The starting design was a 94-residue minibinder that lay against the bacterial 3-deoxy-D-manno-octulosonate 8-phosphate phosphatase KdsC, mainly through its first two strands.

Target: MRVKEDHAEKRAKEIKLLILDVDGVLTDGTIHLSASGEETKVFHARDGYGLKLLMAGGIGVALISGRESSVVEKRAGELGIGLVFQGVKDKESVCIKLLKQNGLKKEQVASVGDDLPDLSLFAFSGVRIAVHDAAEELLEVADVITERNGGRGAVREVCEWILKLQEKWFQVIGEIAGN

Starting design: QDYRNHLQFDPENGIRTTAYGFGDSPHLVVQISRRKTAEELAADPDRPKWIDLEPVEIPAGMTDEEVKALIKELVKQAAKNGELPEYFADLYSQ

Predicted structure:
Amino acid sequence: MRVKEDHAEKRAKEIKLLILDVDGVLTDGTIHLSASGEETKVFHARDGYGLKLLMAGGIGVALISGRESSVVEKRAGELGIGLVFQGVKDKESVCIKLLKQNGLKKEQVASVGDDLPDLSLFAFSGVRIAVHDAAEELLEVADVITERNGGRGAVREVCEWILKLQEKWFQVIGEIAGN
Amino acid sequence: QDYRNHLQFDPENGIRTTAYGFGDSPHLVVQISRRKTAEELAADPDRPKWIDLEPVEIPAGMTDEEVKALIKELVKQAAKNGELPEYFADLYSQ
Repeated sequence: MRVKEDHAEKRAKEIKLLILDVDGVLTDGTIHLSASGEETKVFHARDGYGLKLLMAGGIGVALISGRESSVVEKRAGELGIGLVFQGVKDKESVCIKLLKQNGLKKEQVASVGDDLPDLSLFAFSGVRIAVHDAAEELLEVADVITERNGGRGAVREVCEWILKLQEKWFQVIGEIAGN
Repeated sequence: QDYRNHLQFDPENGIRTTAYGFGDSPHLVVQISRRKTAEELAADPDRPKWIDLEPVEIPAGMTDEEVKALIKELVKQAAKNGELPEYFADLYSQ
């Protein structure tokens, strides 16, 4: 994690919700379509386990995507992620609703993005995280940049960073590794 | 302080339910979502394929079994109120 803004680590200690874009964040941004129009996505296993560890540490996870994919629904189900919003034209409205419904301040929200539509997620986040290979406009305004690329462990890196700053990392790995 | 989440995802029946809560909140938020019908998709193909019902709050102190049972009752009630297709009233009757 490359921390650009001094407030980022302080706010990471108070994060209660991680919001993720899918394409270019959980994936490498490639789109795999068949002639029949079937879409596949390639997810990184370490990202998935990182998200499970994050939720075991008491931090919520939400997926907000402008695209619609049954593959994303299936992956979210495998990981136990219940907050999934797809086909979203206005990511800002979804963020406002999530914060209001749960009594969250934006300072308690971190988001991970890769491209220009994710600036809407950043607007409602106290910790703005760009993957290493994000668009230059996101890299410029991000508080933190990952060392790893989207779909290549960037999300795992974020999960570990938050859990370590909250002093929960050894707790959650101890619980999973056999109590 | 812990995030709690009770997810049931049934894509074959076109329904997703979750009950979630953050930190010391005295309640969980129950979100019920149904898949659009083929007719609804054809009428508005650019909008999300899932419709979210109005969320409902339930007490956080319930056991996992109590939460699951209450979610089933909420699905049945939503079907009776016309918020879900009528067949959802029978989906969990067995």

On the binder's first strand, Tyr3 covered target Met55 and Gly58 to Gly60, while Asn5 hydrogen-bonded to the backbone of target Gly80. Binder Leu7 and Thr18 met over target Gly82. Arg16, Tyr20 and Phe22 of the second strand widened the interface, and a binder loop reached target Glu68. All structures, and every judgment that binding rose, fell or held, were computed rather than measured. Each mutant was compared with the template, the best binder so far, from which it was made.

Once Gln1Asp+Arg16Tyr+Lys49His was in place, the binder was predicted to bind more loosely, and the template stayed. Arg16 had formed a salt bridge with target Glu73, Lys49 had touched target Glu68, and Gln1 had only grazed the target. The mutant could not be placed reliably. Losing positive charge near two glutamates was a plausible cause.

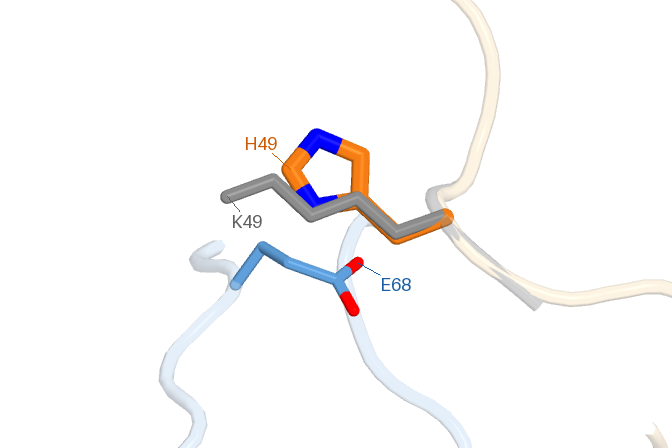
Lys49His laid onto the earlier pose beside target Glu68, with the old side chain gray, the new one orange and target residues blue. Each close-up shows one of several predicted models, with close polar atoms joined by dashes; the description keeps to bonds found in a majority of the models.

The computed binding call for Leu7Tyr+Trp50Asn was no real change, so neither was kept. Tyr7 spread beyond target Gly82 to Ala76, Gly77, Gly80 and Ile81, while position 50 lost a faint contact with target Glu68. Either the broader coverage added little or the replacements offset each other.

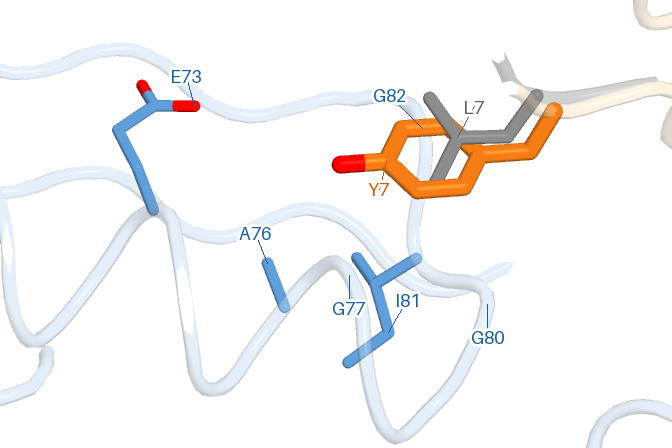
Leu7Tyr beside target Ala76, Gly77 and Gly80 to Gly82.

The Asp2Ile+Phe22Tyr+Lys49Thr mutant was dropped, as it was predicted to bind worse. Asp2 had rested on target Gly58, Phe22 on target Lys16, Leu17, Gly60 and Asn102, and Lys49 on target Glu68. With no dependable model of the new complex, the loss could not be assigned to one replacement.

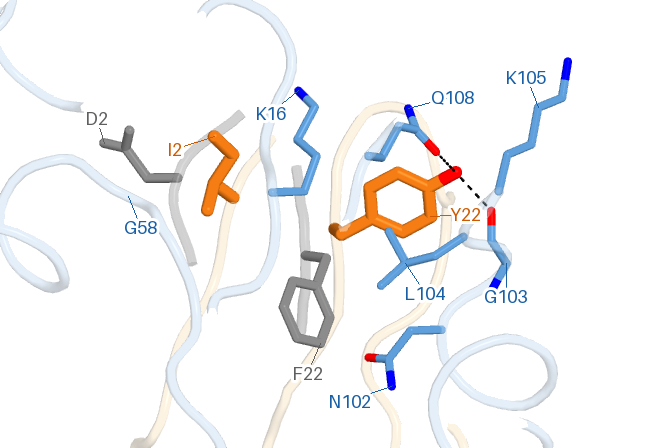
Phe22Tyr and Asp2Ile with target Lys16, Gly58, Asn102 and Leu104.

The Leu7Phe+Arg16Gln mutant's modelled grip was looser, and it was set aside. Its placement was uncertain, but neutral glutamine could not preserve the salt bridge to target Glu73. Since position 7 had earlier accommodated tyrosine, losing arginine seemed the likelier cause.

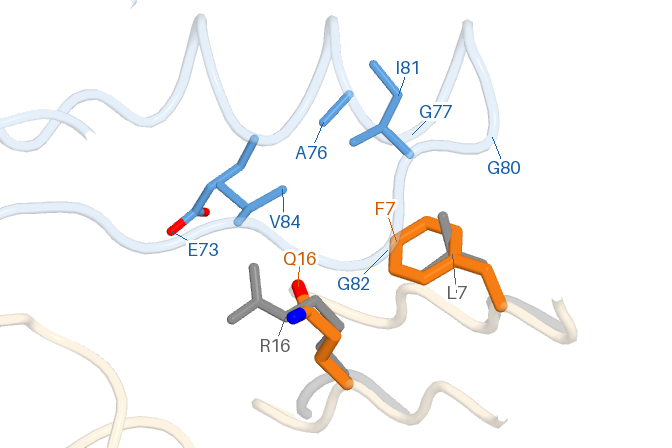
Leu7Phe and Arg16Gln with target Glu73, Gly82 and Val84.

With Asn13Arg+Lys49Arg applied, predicted binding was enhanced, and this became the template. Arg49 kept lysine's packing and backbone hydrogen bond with target Glu68, while Arg13, in another loop, made no lasting contact. Extra positive charge may have suited the acidic patch, but the contacts did not explain the gain.

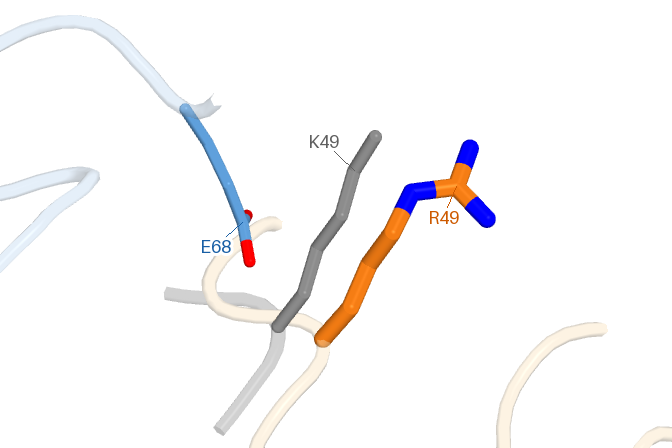
Lys49Arg beside target Glu68.

Once Phe9His was introduced, the binder was expected to bind about as before, and Phe9 stayed. On the first strand, histidine retained the packing against target Glu73, hydrogen-bonded to it and reached target Gly77. The new bond perhaps only repaid the cost of taking polar groups out of water.

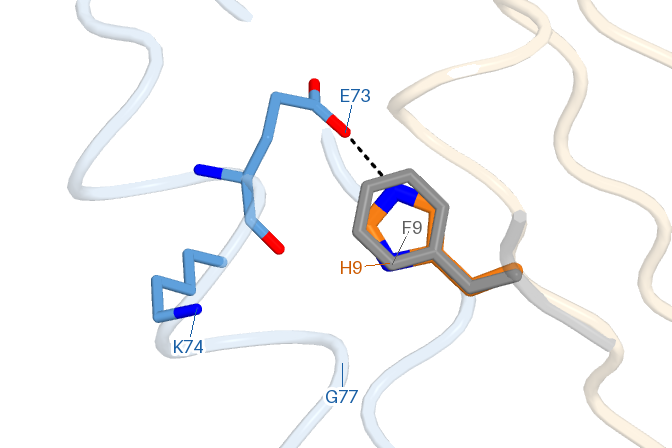
Phe9His with target Glu73, Lys74 and Gly77.

The binding call for Tyr3Ser+Phe22Ile was a large predicted loss, and the pair was discarded. Tyr3 had lain across target Gly58 to Gly60, and Phe22 against target Lys16, Leu17, Asn102 and Leu104. No convincing bound arrangement remained, suggesting that one or both rings anchored the binder.

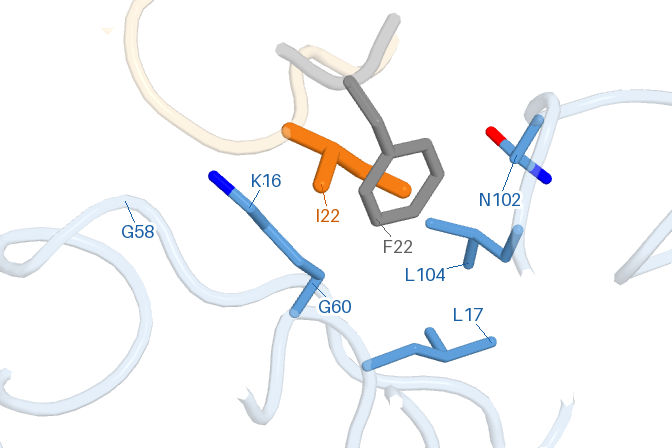
Phe22Ile among target Lys16, Leu17, Asn102 and Leu104.

The Tyr3Met+Thr18Ser+Tyr20Val+Arg49Ser mutant was dropped, with far worse computed binding. All four side chains shrank, at positions that had touched target Gly58 to Gly60, Gly82, Leu83 and Glu68, respectively. Widespread loss of packing was a reasonable inference, although the new contacts could not be established.

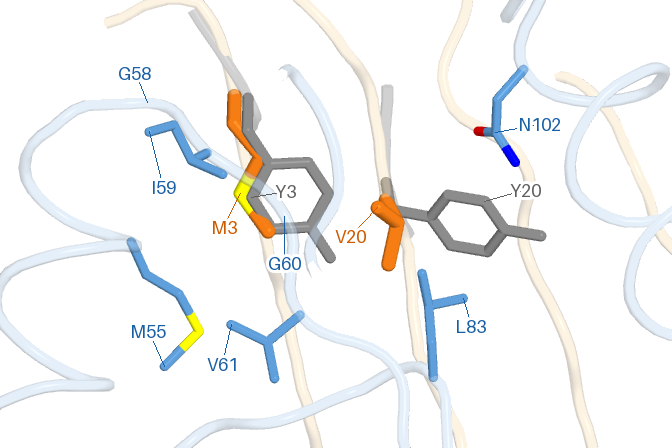
Tyr3Met and Tyr20Val with target Met55, Gly58 to Gly60, Leu83 and Asn102.

The Tyr3Ser+Asn5Gln mutant's predicted grip was far looser, leaving the template unchanged. No trustworthy pose emerged. Serine could in principle keep the backbone bond to target Gly58 but offered little packing surface, and the longer glutamine may have misplaced the hydrogen bond to target Gly80.

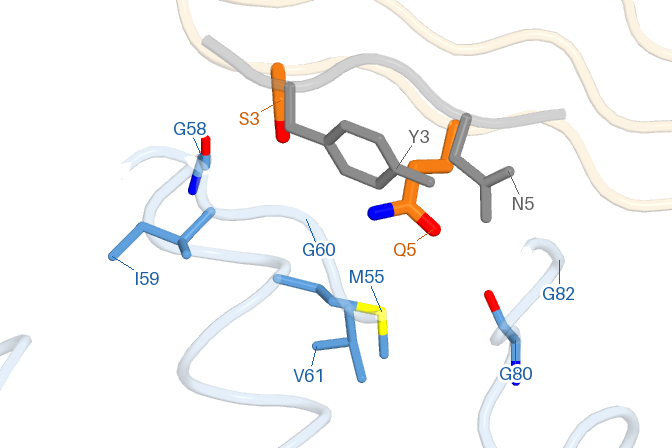
Tyr3Ser and Asn5Gln with target Gly58 to Gly60 and Gly80.

With Thr18Val+Asn81Asp+Tyr87Glu applied, modelled binding was enhanced, and all three were carried forward. Val18 sat on target Gly82 as threonine had, with a methyl replacing the hydroxyl, which may have suited close packing. The two helix replacements made no steady target contact but could have contributed indirectly.

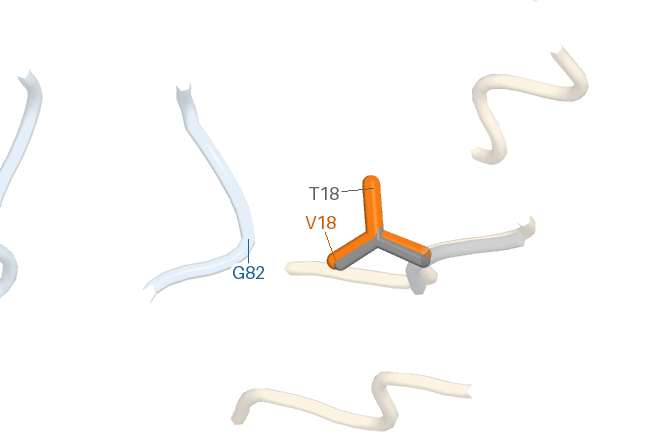
Thr18Val beside target Gly82.

Once Leu7Ala+Val18Thr+Gly21Gln was in place, the binder was predicted to bind far more loosely, and the template stood. Leu7 had covered target Gly80 and Gly82, sharing the latter with Val18, while Gly21 had no regular partner. The mutant's position was unresolved. Thinner packing or a disturbed second strand could have been responsible.

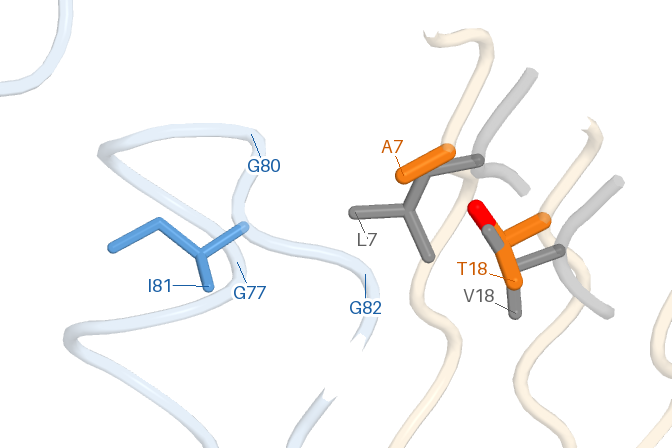
Leu7Ala and Val18Thr with target Gly77 and Gly80 to Gly82.

The computed call for Pro48Asp was a large loss of binding, so proline stayed. This loop residue had only brushed target Glu68, Gln86 and Gly87, yet its replacement left no reliable complex. Proline may have held the loop's shape, or aspartate may have been repelled by target Glu68.

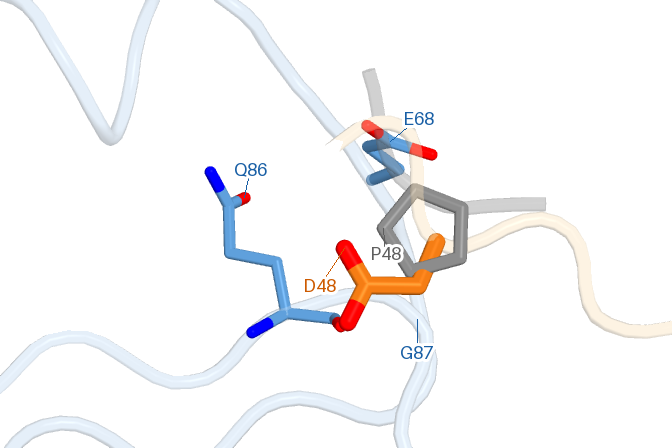
Pro48Asp with target Glu68, Gln86 and Gly87.

The Leu7Ile+Tyr20Ile+Asp46Asn+Leu70Ala mutant was a keeper, predicted to bind better, and became the template. Ile7 added target Ile81 to its contacts, while Ile20 kept target Leu83 but gave up Leu98 and Asn102. Binder positions 46 and 70 had no steady contacts. Tyr3 gained packing on target Met55, although the backbone hydrogen bonds from Tyr3 and Arg49 to the target disappeared. Isoleucine's preference for strands may have helped, but no replacement was tested alone.

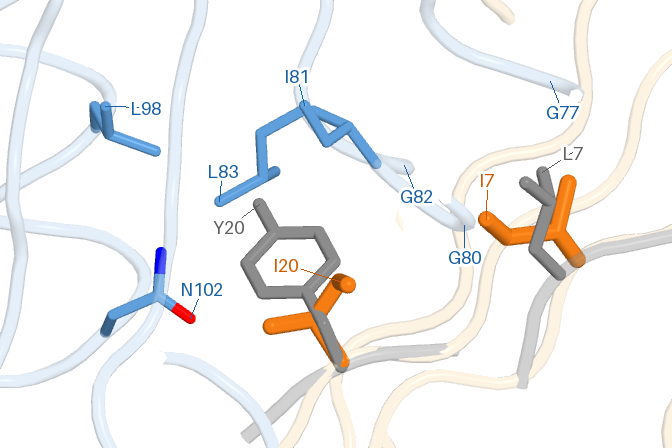
Leu7Ile and Tyr20Ile with target Gly80 to Leu83, Leu98 and Asn102.

The Gln1Met+Lys80Ala mutant's expected grip was looser, and it was not kept. Neither the terminal residue nor the helix position engaged the target steadily, before or after. Arg49 even regained its backbone bond to target Glu68, so the contacts left the loss unexplained.

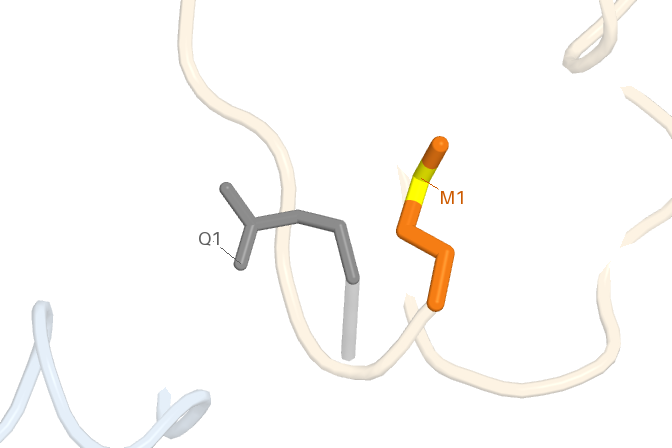
Gln1Met, with no target residue near enough to draw.

With Asp2Tyr applied, predicted binding was sharply reduced, and aspartate was retained. In the template, Asp2 had rested on target Gly58 and formed a salt bridge with target Lys168. The mutant had no well-defined pose. Lost charge, added bulk or both probably mattered.

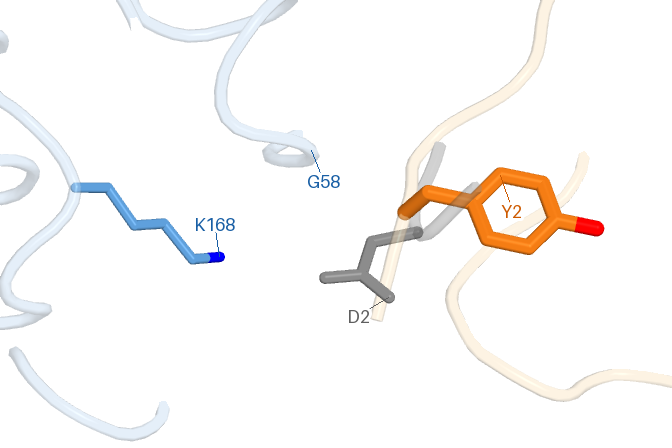
Asp2Tyr with target Gly58 and Lys168.

Once Gln8Leu was introduced, the binder was predicted to bind more tightly, and it became the template. Neither side chain made a persistent target contact, so leucine may have steadied the first strand. Arg49 recovered its backbone bond to target Glu68, but that had also happened in a losing mutant and was no sufficient explanation.

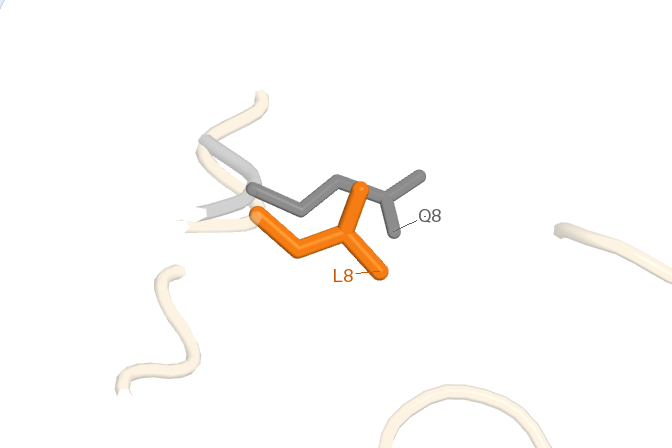
Gln8Leu, with no target residue near enough to draw.

The binding call for Asp2Ile+Phe22Trp+Arg47Lys+Arg49Lys was a large predicted loss, and the mutant was rejected. Trp22 kept its neighbours and added a hydrogen bond to the backbone of target Lys16, and binder Pro55 reached target Gln101. However, Ile2 only skimmed target Gly58, Lys47 lost arginine's bond to the backbone of target Gly66, and Lys49 lost the backbone bond to target Glu68. Binder Ile7 and Trp50 also lost packing on target Ile81 and Glu73, respectively. These scattered losses apparently outweighed the gains.

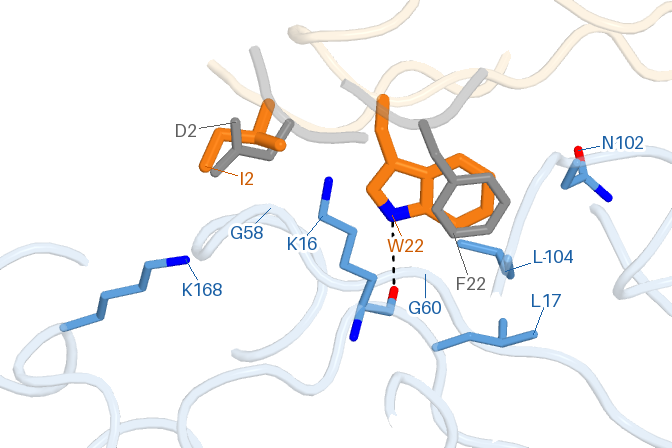
Phe22Trp and Asp2Ile with target Lys16, Leu17, Gly58, Asn102 and Lys168.

The best design overall was the template reached with Gln8Leu, predicted to bind far better than the start and modelled with a confident interface. It carried Leu7Ile+Gln8Leu+Asn13Arg+Thr18Val+Tyr20Ile+Asp46Asn+Lys49Arg+Leu70Ala+Asn81Asp+Tyr87Glu.

Final design: QDYRNHILFDPERGIRTVAIGFGDSPHLVVQISRRKTAEELAADPNRPRWIDLEPVEIPAGMTDEEVKAAIKELVKQAAKDGELPEEFADLYSQ

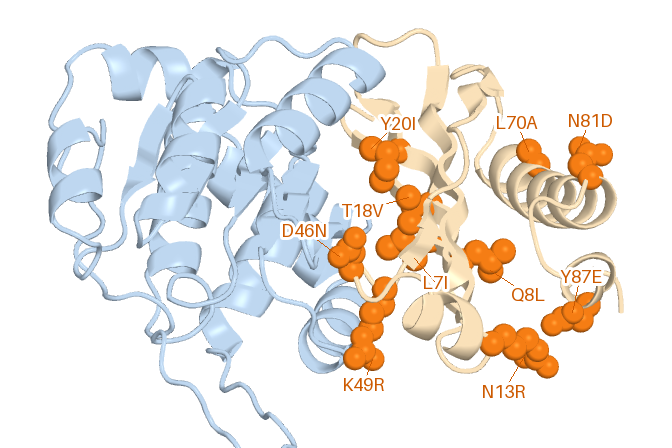
The whole final complex, with the target pale blue, the binder pale orange and side chains that differ from the start as orange spheres.

The predictions favored branched hydrophobic side chains at binder positions 7, 18 and 20, over target Gly80 to Leu83, where glycines allow a close approach to the backbone. They favored keeping aromatic Tyr3 over target Met55 and Gly58 to Gly60, and Phe22 against target Lys16, Leu17, Asn102 and Leu104. Polar support came from Asn5 and Arg16, which ended up bonded to the target backbone at Gly80 to Gly82, and from Arg47, Arg49 and Trp50 at target Gly66, Glu68 and Glu73, respectively.

Most of these preferences rested on combined replacements. Only Asp2, Leu8 and Pro48 won in single comparisons, the latter two with little or no target contact. The predictions argued against shrinking the aromatic anchors, removing positive charge near the target's glutamates, or placing a bulky uncharged residue at binder position 2 or aspartate at 48. An added contact or hydrogen bond did not reliably improve predicted binding.